The target is an HMA domain-containing protein from Bacteroidota, and the binder is a nanobody.

Target sequence: MKHQKIKGFKQLFKGTLVMLMVFLSTTSLKAQSKVETIKIVASIYCDHCKQCGSCGSRLENAVYSLKGIKRVDVDEKAKTVNVVYNPKKVTPQQIRRAIAQVGFDADDVKADPTAYTKLDECCKKQ
Starting nanobody, numbered sequentially along the chain: QVQLQESGGGLVQPGGSLRLSCAASGTDFSKNHLGWYRQAPGKERELVASIDPDGDTYYAESVEGRFTISRDNVKNTLYLQMNSLKPEDTAMYYCRDFMTSSWGQGTQVTVSS

Predicted complex (target, then binder):
């Protein structure tokens, strides 16, 4: 009984140690590695602005208001938004909607018309 | 109205440590997405680390495992603990509040080889 229990306990203990090390490894990976990146085409028109950054900044702030956003890179010239995010907290469609709600088309999601009218004129299509 | 003030930079040997601080007024850091950026001479500003209101963090690959972002909501202060510093970490470091698009003036970190 004791020898059989010690063998079983040692095997379970070894299995538990492996599971603990795997658990510790997954918690370390979970701290950083669960991010995804998406590229969104957005209707950022700033050809006639003195400062294109004001148009992109409005979009950037809207995305950072969502949970799970890690990084937002707006390229006003290319009309793209690269977003690094935690897919457990936010979805690409939520990101697109946040952009649309402040007046920019985001891929196939159309800008909210009221928000569009509130954009600076230089951020609108000519 | 929003003011961000970085401090804690300096000259340090490779392998050394520094802790940067960013004190804020006119904004509530406990509710905001925050980040540290750096800019080396002749290069564009790059994101180093970010932290959201839930405490979720992100690190650039070049600093992951060496740098730790954190904040103290009572002091309305953002921190960057920088360990195992390398010469390539030499840059002006900036605090940013993403909700207000506000930047600090920066604090210089120099890692001498």
């Amino acid at each position: 009984m004791k020898h059989q229990k010690i063998k079983g306990f040692k095997q379970l203990f070894k299995g538990t140690l492996v599971m603990l090390m795997v658990f510790l490894s997954t918690t370390s990976l979970k701290a950083q590695s669960k991010v995804e990146t998406i590229k969104i085409v957005a209707s950022i028109y700033c050809d006639h602005c003195k400062q294109c950054g004001s148009c992109g900044s409005r979009l950037e702030n809207a995305v950072y208001s969502l949970k799970g956003i890690k990084r937002v890179d707006v390229d006003e010239k290319a009309k793209t938004v690269n977003v690094v995010y935690n897919p457990k907290k936010v979805t690409p469609q939520q990101i697109r909607r946040a952009i649309a709600q402040v007046g920019f088309d985001a891929d196939d999601v159309k800008a909210d018309p009221t928000a569009y009218t509130k954009l600076d004129e230089c951020c609108k299509k000519q | 109205q929003v003011q961000l003030q970085e401090s804690g930079g300096g000259l340090v040997q490779p392998g050394g440590s520094l802790r940067l601080s960013c004190a804020a007024s006119g904004t509530d850091f406990s509710k905001n997405h925050l980040g540290w950026y750096r800019q080396a001479p002749g290069k564009e500003r790059e994101l180093v680390a970010s932290i959201d209101p839930d405490g979720d963090t992100y690190y650039a690959e070049s600093v992951e495992g060496r740098f730790t972002i954190s904040r103290d909501n009572v002091k309305n202060t953002l921190y960057l603990q920088m360990n195992s510093l390398k010469p390539e970490d030499t840059a002006m470091y900036y605090c940013r509040d993403f909700m207000t698009s506000s930047w600090g003036q920066g604090t210089q970190v120099t890692v001498s080889s």

Structures and outcomes alike are computed, not measured: whether a change strengthens, weakens or preserves binding is a judgement made by calculation.

Trial 1 combines the changes R96F and M99W, both in CDR3 of the starting design, which serves as the first reference. R96 forms a salt bridge with E60 on a target helix, and M99 rests against S65 on the target. As a result of R96F and M99W, predicted affinity decreases sharply, and the reference stays as it is. The model finds no reliable placement for either new side chain. A likely contributor is charge: phenylalanine cannot pair with the acidic E60. The two changes come together, so their shares cannot be separated.

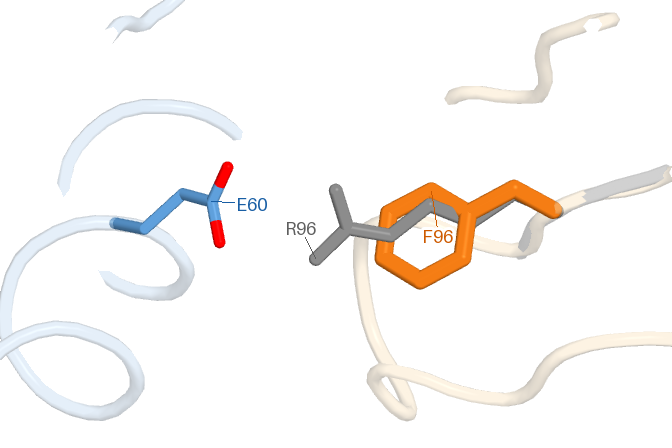
Close-up of R96F laid onto the earlier design's pose, with the old side chain gray, the new one orange and target residue E60 blue. Here and below, any dashes link polar atoms that lie close in one sampled model; the text follows the consensus of the predictions, so the two can differ.

Trial 2 combines three changes: Y58W and Y59W in CDR2, and M99L in CDR3. In the reference, Y58 lies against K70, R71 and V84 of the target, Y59 has no steady target contact, and M99 touches S65. Predicted binding verdict, Y58W, Y59W and M99L in the binder: steady. The reference is kept. W58 keeps K70 and R71 but loses V84, while W59 gains A31 and Q32, including a hydrogen bond from its own backbone to Q32. L99 makes only slight contact with N61 and S65. The binder's D52 also gains a salt bridge with K89. Gains and losses may simply offset each other.

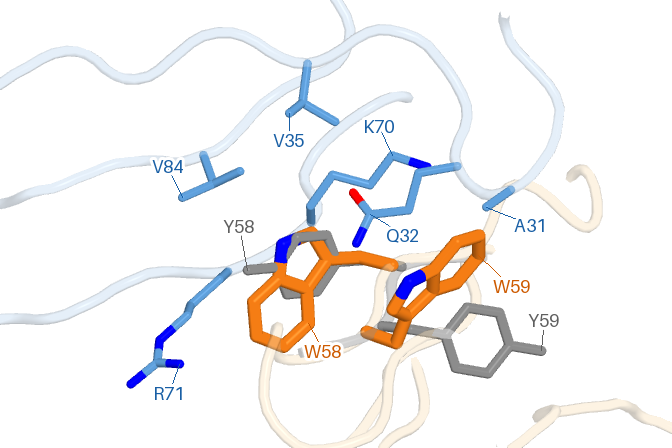
Close-up of Y58W and Y59W, with target residues A31, Q32, V35, K70, R71 and V84 drawn.

Trial 3 makes a single change, F98V, in CDR3. F98 lies against the aromatic ring of the target's Y64. For the F98V variant, predicted affinity for the target relative to the reference rises, and V98 is carried forward. The smaller valine still touches Y64, so the listed contact is the same before and after. The contacts do not explain the gain; less bulk at this point in the loop is one possibility.

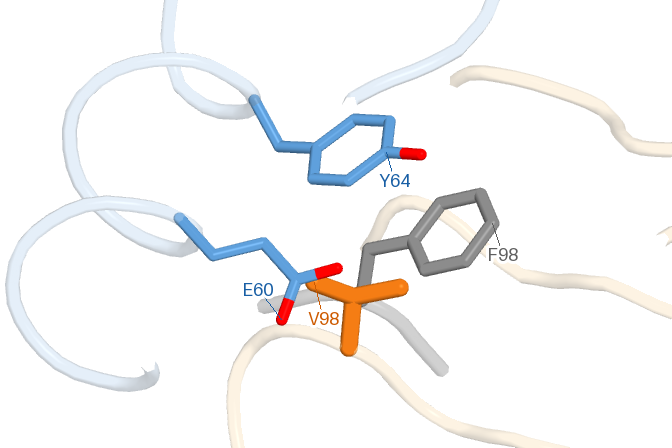
Close-up of F98V, with target residues E60 and Y64 drawn.

Trial 4 combines D54E in CDR2 with V98D in CDR3. In the reference, D54 forms a salt bridge with K67 of the target, and V98 touches Y64. As a result of D54E and V98D, predicted affinity increases, and both changes join the reference. E54 now pairs with both K67 and K89, and D98 keeps the contact with Y64. Glutamate carries the same charge as aspartate on a longer side chain, which plausibly helps it serve two lysines. Whether D98 contributes to the gain cannot be told from this pair.

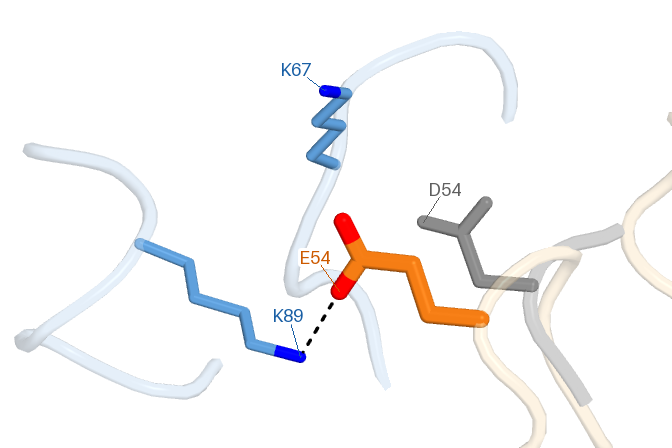
Close-up of D54E, with target residues K67 and K89 drawn.

Trial 5 combines Y58F in CDR2 with M99Q and S101A in CDR3. Y58 lies against K70, R71 and V84, M99 touches Y64 and S65, and S101 hydrogen-bonds to N61. Predicted binding verdict, Y58F, M99Q and S101A in the binder: improved. All three are carried forward. F58 now contacts Q32, V35, K70 and V84, giving up R71. Q99 hydrogen-bonds to N61 through its own backbone, and its side chain hydrogen-bonds to the backbone of N61 and to S65; it also rests against Y64. A101 loses the bond to N61 and has only a marginal contact with S57. The polar glutamine probably suits N61 and S65 better than methionine does, though the gain belongs to the three changes jointly.

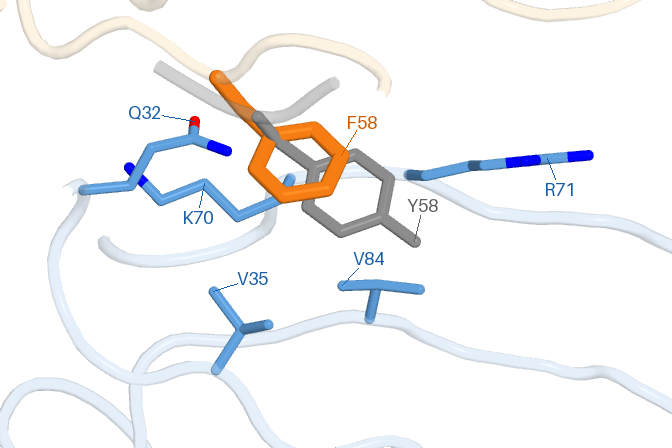
Close-up of Y58F, with target residues Q32, V35, K70, R71 and V84 drawn.

Trial 6 combines D56E in CDR2 with D98I in CDR3. D56 forms a salt bridge with K89 of the target, and D98 touches Y64. For the D56E and D98I variant, predicted affinity for the target relative to the reference falls steeply, and neither change is kept. E56 actually pairs with both K70 and K89, and I98 still touches Y64. The binding pose shifts, however: H33 loses its hydrogen bond to the backbone of I69, E54 loses its packing against K67, and F58 trades V35 for R71. An added salt bridge evidently does not make up for the rest, and the pair does not show which change is responsible.

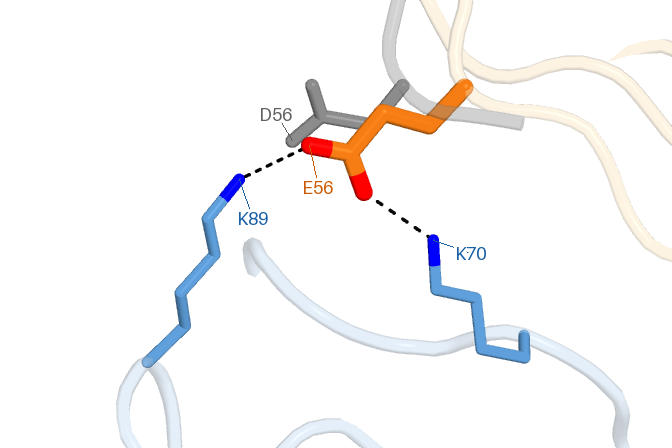
Close-up of D56E, with target residues K70 and K89 drawn.

Trial 7 makes one change, D28I, in CDR1. D28 has no steady contact with the target. As a result of D28I, predicted affinity decreases, and D28 stays. I28 makes no steady contact either, so the interface offers no direct explanation. One possible reason is that a greasy side chain replaces a charged one where the target does not cover it.

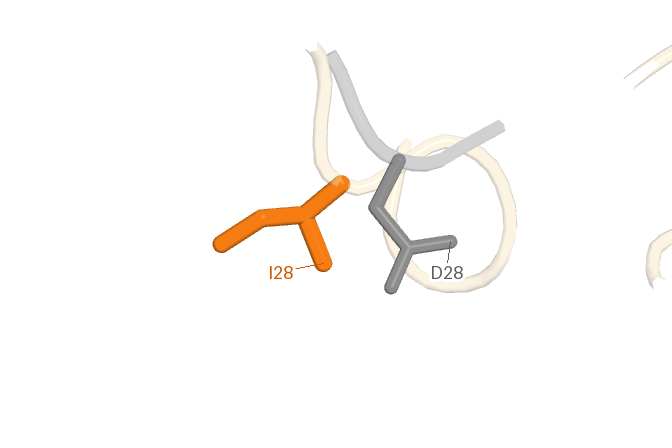
Close-up of D28I, where no target residue is close enough to be drawn.

Trial 8 combines S50G in CDR2 with R96H in CDR3. The side chain of S50 hydrogen-bonds to the backbone of the target's K70, and R96 holds its salt bridge with E60. Predicted binding verdict, S50G and R96H in the binder: much worsened. The reference is unchanged. Neither new residue is placed with confidence. Glycine has no side chain with which to make the bond to K70, and histidine, often uncharged, is a less dependable partner for E60 than arginine. Either loss could matter.

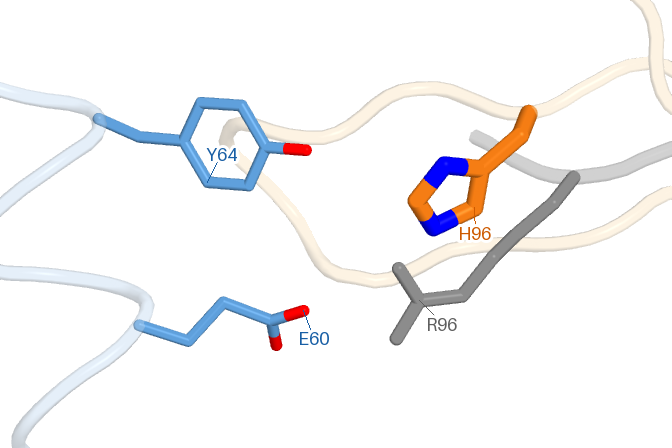
Close-up of R96H, with target residues E60 and Y64 drawn.

Trial 9 combines H33W in CDR1, S50E in CDR2 and D98M in CDR3. H33 lies against Y64 and K70 and its side chain hydrogen-bonds to the backbone of I69; S50 bonds to the backbone of K70; D98 touches Y64. For the H33W, S50E and D98M variant, predicted affinity for the target relative to the reference falls steeply, and the reference stands. No trustworthy arrangement emerges for any of the three. Two of the replaced residues supply hydrogen bonds, and the new side chains are all larger, so crowding is plausible, but the trial cannot assign the loss.

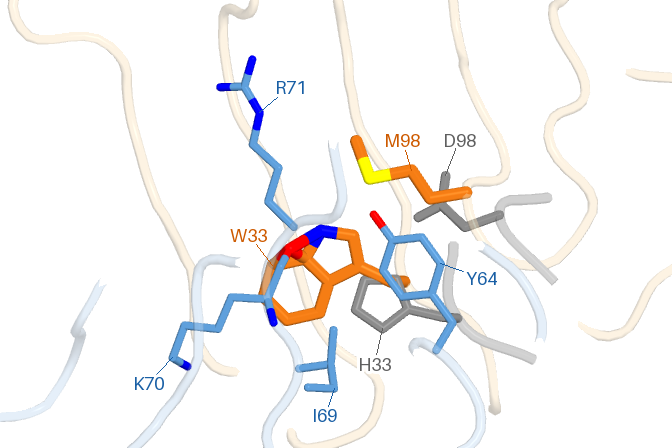
Close-up of H33W and D98M, with target residues Y64, I69, K70 and R71 drawn.

Trial 10 makes only the change D98F in CDR3, putting back the phenylalanine of the starting design among the changes since accepted. D98 touches Y64 of the target. As a result of D98F, predicted affinity decreases sharply, and D98 remains. The placement of F98 is uncertain, so its contacts cannot be compared. With nothing else altered, the loss belongs to this change: in the present loop, the small charged aspartate is preferred to a large aromatic ring.

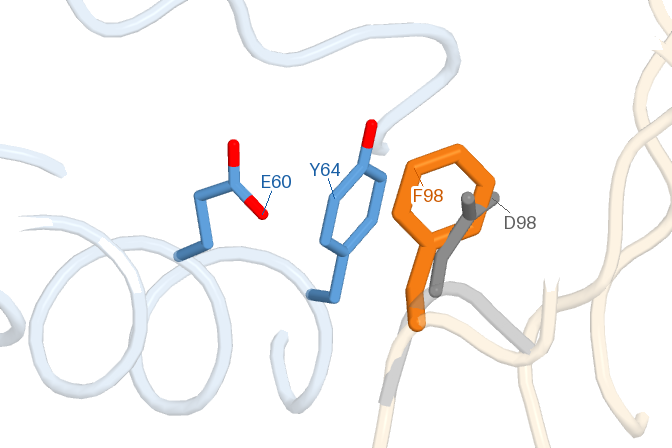
Close-up of D98F laid onto the earlier design's pose, with target residues E60 and Y64 drawn.

Trial 11 combines D98F with Q99M, both in CDR3. D98 touches Y64, while Q99 contacts N61, Y64 and S65, with hydrogen bonds to N61 and S65. Predicted binding verdict, D98F and Q99M in the binder: much worsened. The reference holds. F98 reaches both E60 and Y64, and M99 keeps its backbone bond to N61 and its contacts with Y64 and S65. The hydrogen bonds made by the glutamine side chain are gone, as methionine offers no comparable polar group. F58 also gives up V35 for R71.

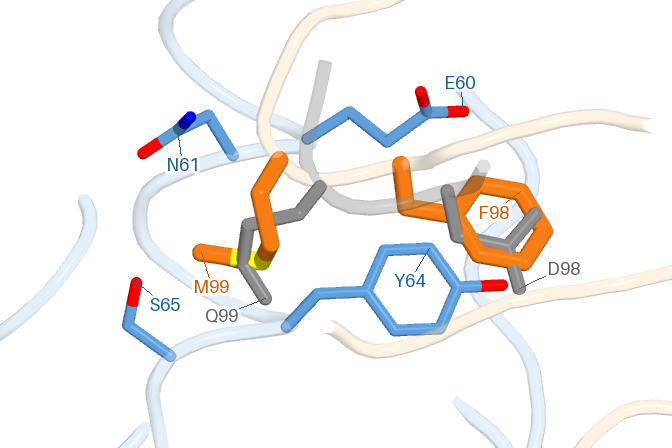
Close-up of Q99M and D98F, with target residues E60, N61, Y64 and S65 drawn.

Trial 12 combines D98F with A101S in CDR3. D98 touches Y64, and A101 has its marginal contact with S57. For the D98F and A101S variant, predicted affinity for the target relative to the reference falls steeply, and the reference is retained. Neither side chain settles into a dependable position. The result matches that of D98F alone, so the serine does not rescue the phenylalanine; its own effect stays hidden.

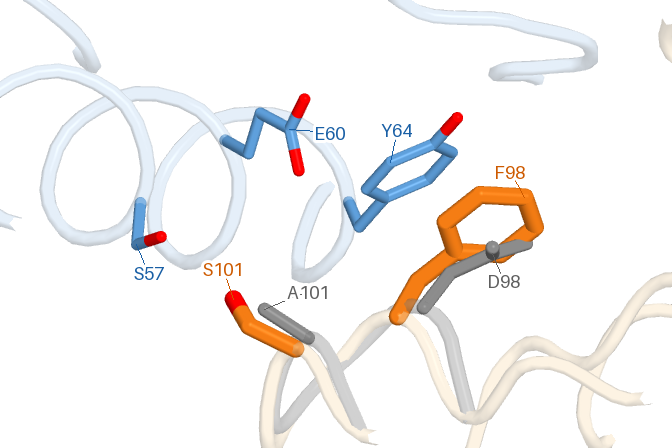
Close-up of D98F and A101S laid onto the earlier design's pose, with target residues S57, E60 and Y64 drawn.

Trial 13 combines R96H and D98Y in CDR3. R96 forms the salt bridge with E60, and D98 touches Y64. As a result of R96H and D98Y, predicted affinity decreases sharply, and both original residues stay. The modelled positions of H96 and Y98 are not reliable. Losing a firm positive charge opposite E60 is a likely factor, alongside the replacement of aspartate by a bulky aromatic.

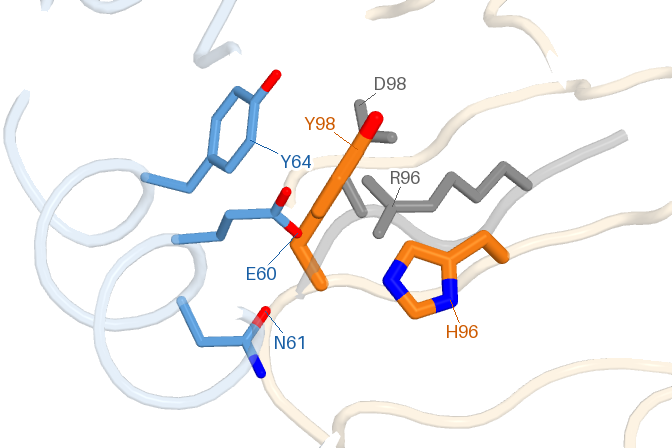
Close-up of D98Y and R96H, with target residues E60, N61 and Y64 drawn.

Trial 14 combines F58N in CDR2 with D98T in CDR3. F58 lies against Q32, V35, K70 and V84 of the target, and D98 touches Y64. Predicted binding verdict, F58N and D98T in the binder: much worsened. The reference does not change. The model is unsure where either new residue sits. Asparagine is smaller and polar, a poor substitute for phenylalanine beside V35 and V84, but D98T may share the blame.

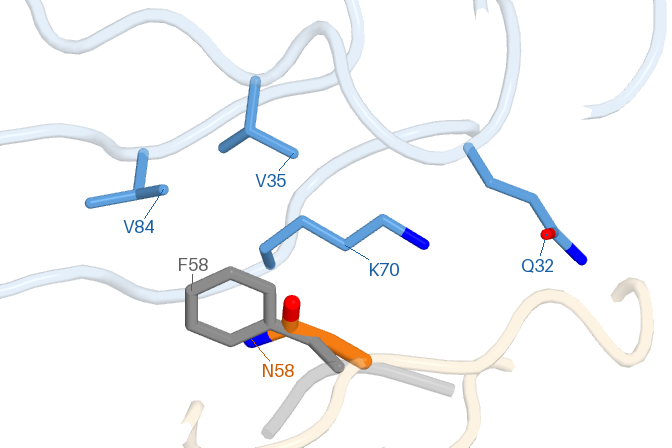
Close-up of F58N, with target residues Q32, V35, K70 and V84 drawn.

Trial 15 makes one change, Q99N, in CDR3. Q99 bonds to N61 through both backbone and side chain, bonds to S65, and rests against Y64. For the Q99N variant, predicted affinity for the target relative to the reference stays level, and Q99 is kept. N99 hydrogen-bonds to N61 and S65 but loses the contact with Y64. Asparagine carries the same amide group on a shorter side chain, which probably explains why the polar contacts persist.

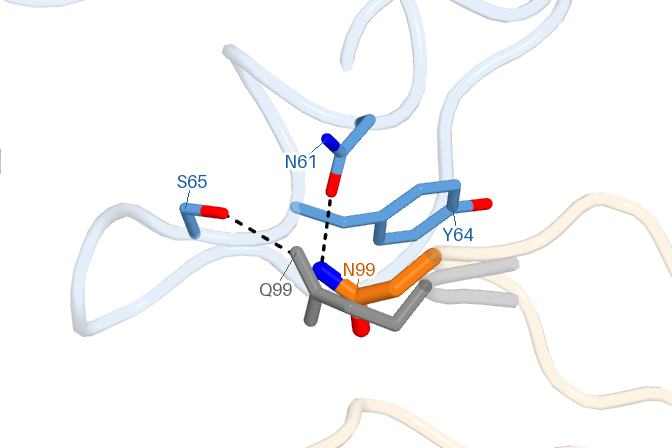
Close-up of Q99N, with target residues N61, Y64 and S65 drawn.

Trial 16 makes one change, A101H, in CDR3. A101 has only a slight contact with S57 on the target. As a result of A101H, predicted affinity decreases sharply, and A101 remains. The position of H101 is not resolved with confidence. Since alanine contributes little contact of its own, the likelier problem is the room that the larger histidine needs.

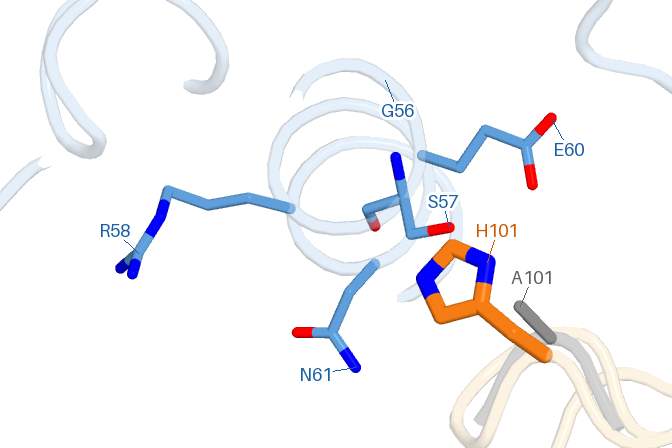
Close-up of A101H laid onto the earlier design's pose, with target residues G56, S57, R58, E60 and N61 drawn.

Trial 17 combines D98L and A101F in CDR3. D98 touches Y64, and A101 grazes S57. Predicted binding verdict, D98L and A101F in the binder: much worsened. Neither change is adopted. L98 still touches Y64, and F101 gains contact with S57 and N61. Yet the pose shifts, F58 loses V35, and the side chain of Q99 loses its bond to the backbone of N61. The bulk of F101 may disturb its surroundings, though D98L is an equally open suspect.

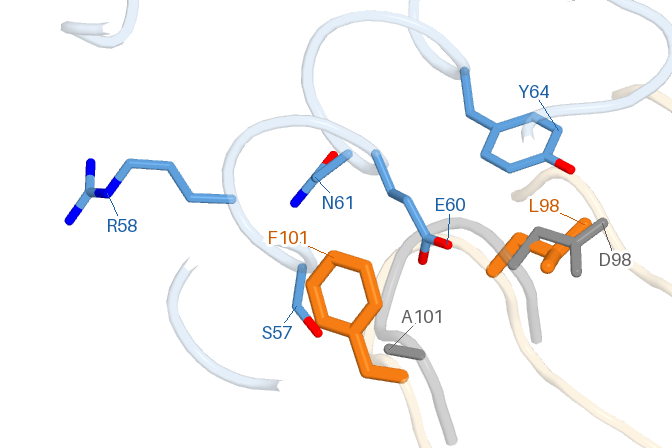
Close-up of A101F and D98L, with target residues S57, R58, E60, N61 and Y64 drawn.

Trial 18 makes one change, Q99I, in CDR3. Q99 bonds to N61 and S65 and rests against Y64. For the Q99I variant, predicted affinity for the target relative to the reference falls steeply, and Q99 stays. I99 keeps the backbone bond to N61 and the contact with Y64, but the side-chain bonds to N61 and S65 disappear. Isoleucine has no polar group to replace them, which is the probable reason.

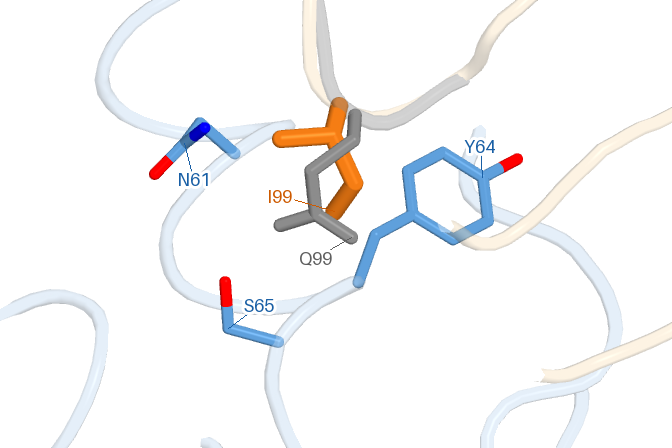
Close-up of Q99I, with target residues N61, Y64 and S65 drawn.

The best design overall is therefore the reference set in trial 5. It differs from the start by D54E, Y58F, F98D, M99Q and S101A, and its predicted affinity is far higher than that of the starting nanobody.

Final nanobody: QVQLQESGGGLVQPGGSLRLSCAASGTDFSKNHLGWYRQAPGKERELVASIDPEGDTFYAESVEGRFTISRDNVKNTLYLQMNSLKPEDTAMYYCRDDQTASWGQGTQVTVSS

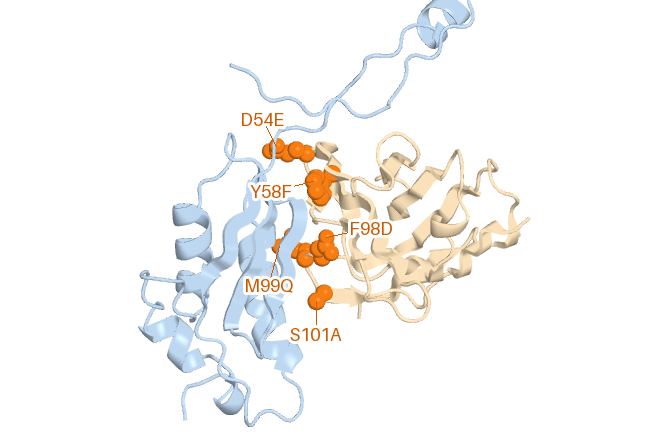
The whole final complex, with the target pale blue, the binder pale orange and the side chains that differ from the start shown as orange spheres.

What this target wants from a binder, as far as the predictions go, is charge matched at the edges and polar contacts in the middle. Its lysines K67, K70 and K89 favor acidic side chains in CDR2: E54 and D56 fill that role, and the one test of a longer acid at position 56 fails in company with D98I. The acidic E60 favors arginine at position 96; phenylalanine and histidine there all accompany large losses, though never alone.

Position 99 favors an amide. Glutamine and asparagine perform alike beside N61 and S65, while isoleucine, tested alone, loses heavily. Position 58 favors a broad, largely apolar side chain against V35, K70 and V84; phenylalanine belongs to the best design, and asparagine appears only in a losing pair. H33 and S50 supply hydrogen bonds to the backbones of I69 and K70, and the predictions favor leaving them alone, although their replacements are tested only in combinations.

At position 98 the final loop favors aspartate. Phenylalanine fails there by itself, and isoleucine, methionine, tyrosine, threonine and leucine all fail in combinations. Contact with Y64 does not explain this, since several of the losing residues keep it. Position 101 favors a small residue: histidine alone is strongly unfavorable, and phenylalanine fails alongside D98L. Finally, the loss from D28I advises against placing a greasy side chain even where the binder does not touch the target.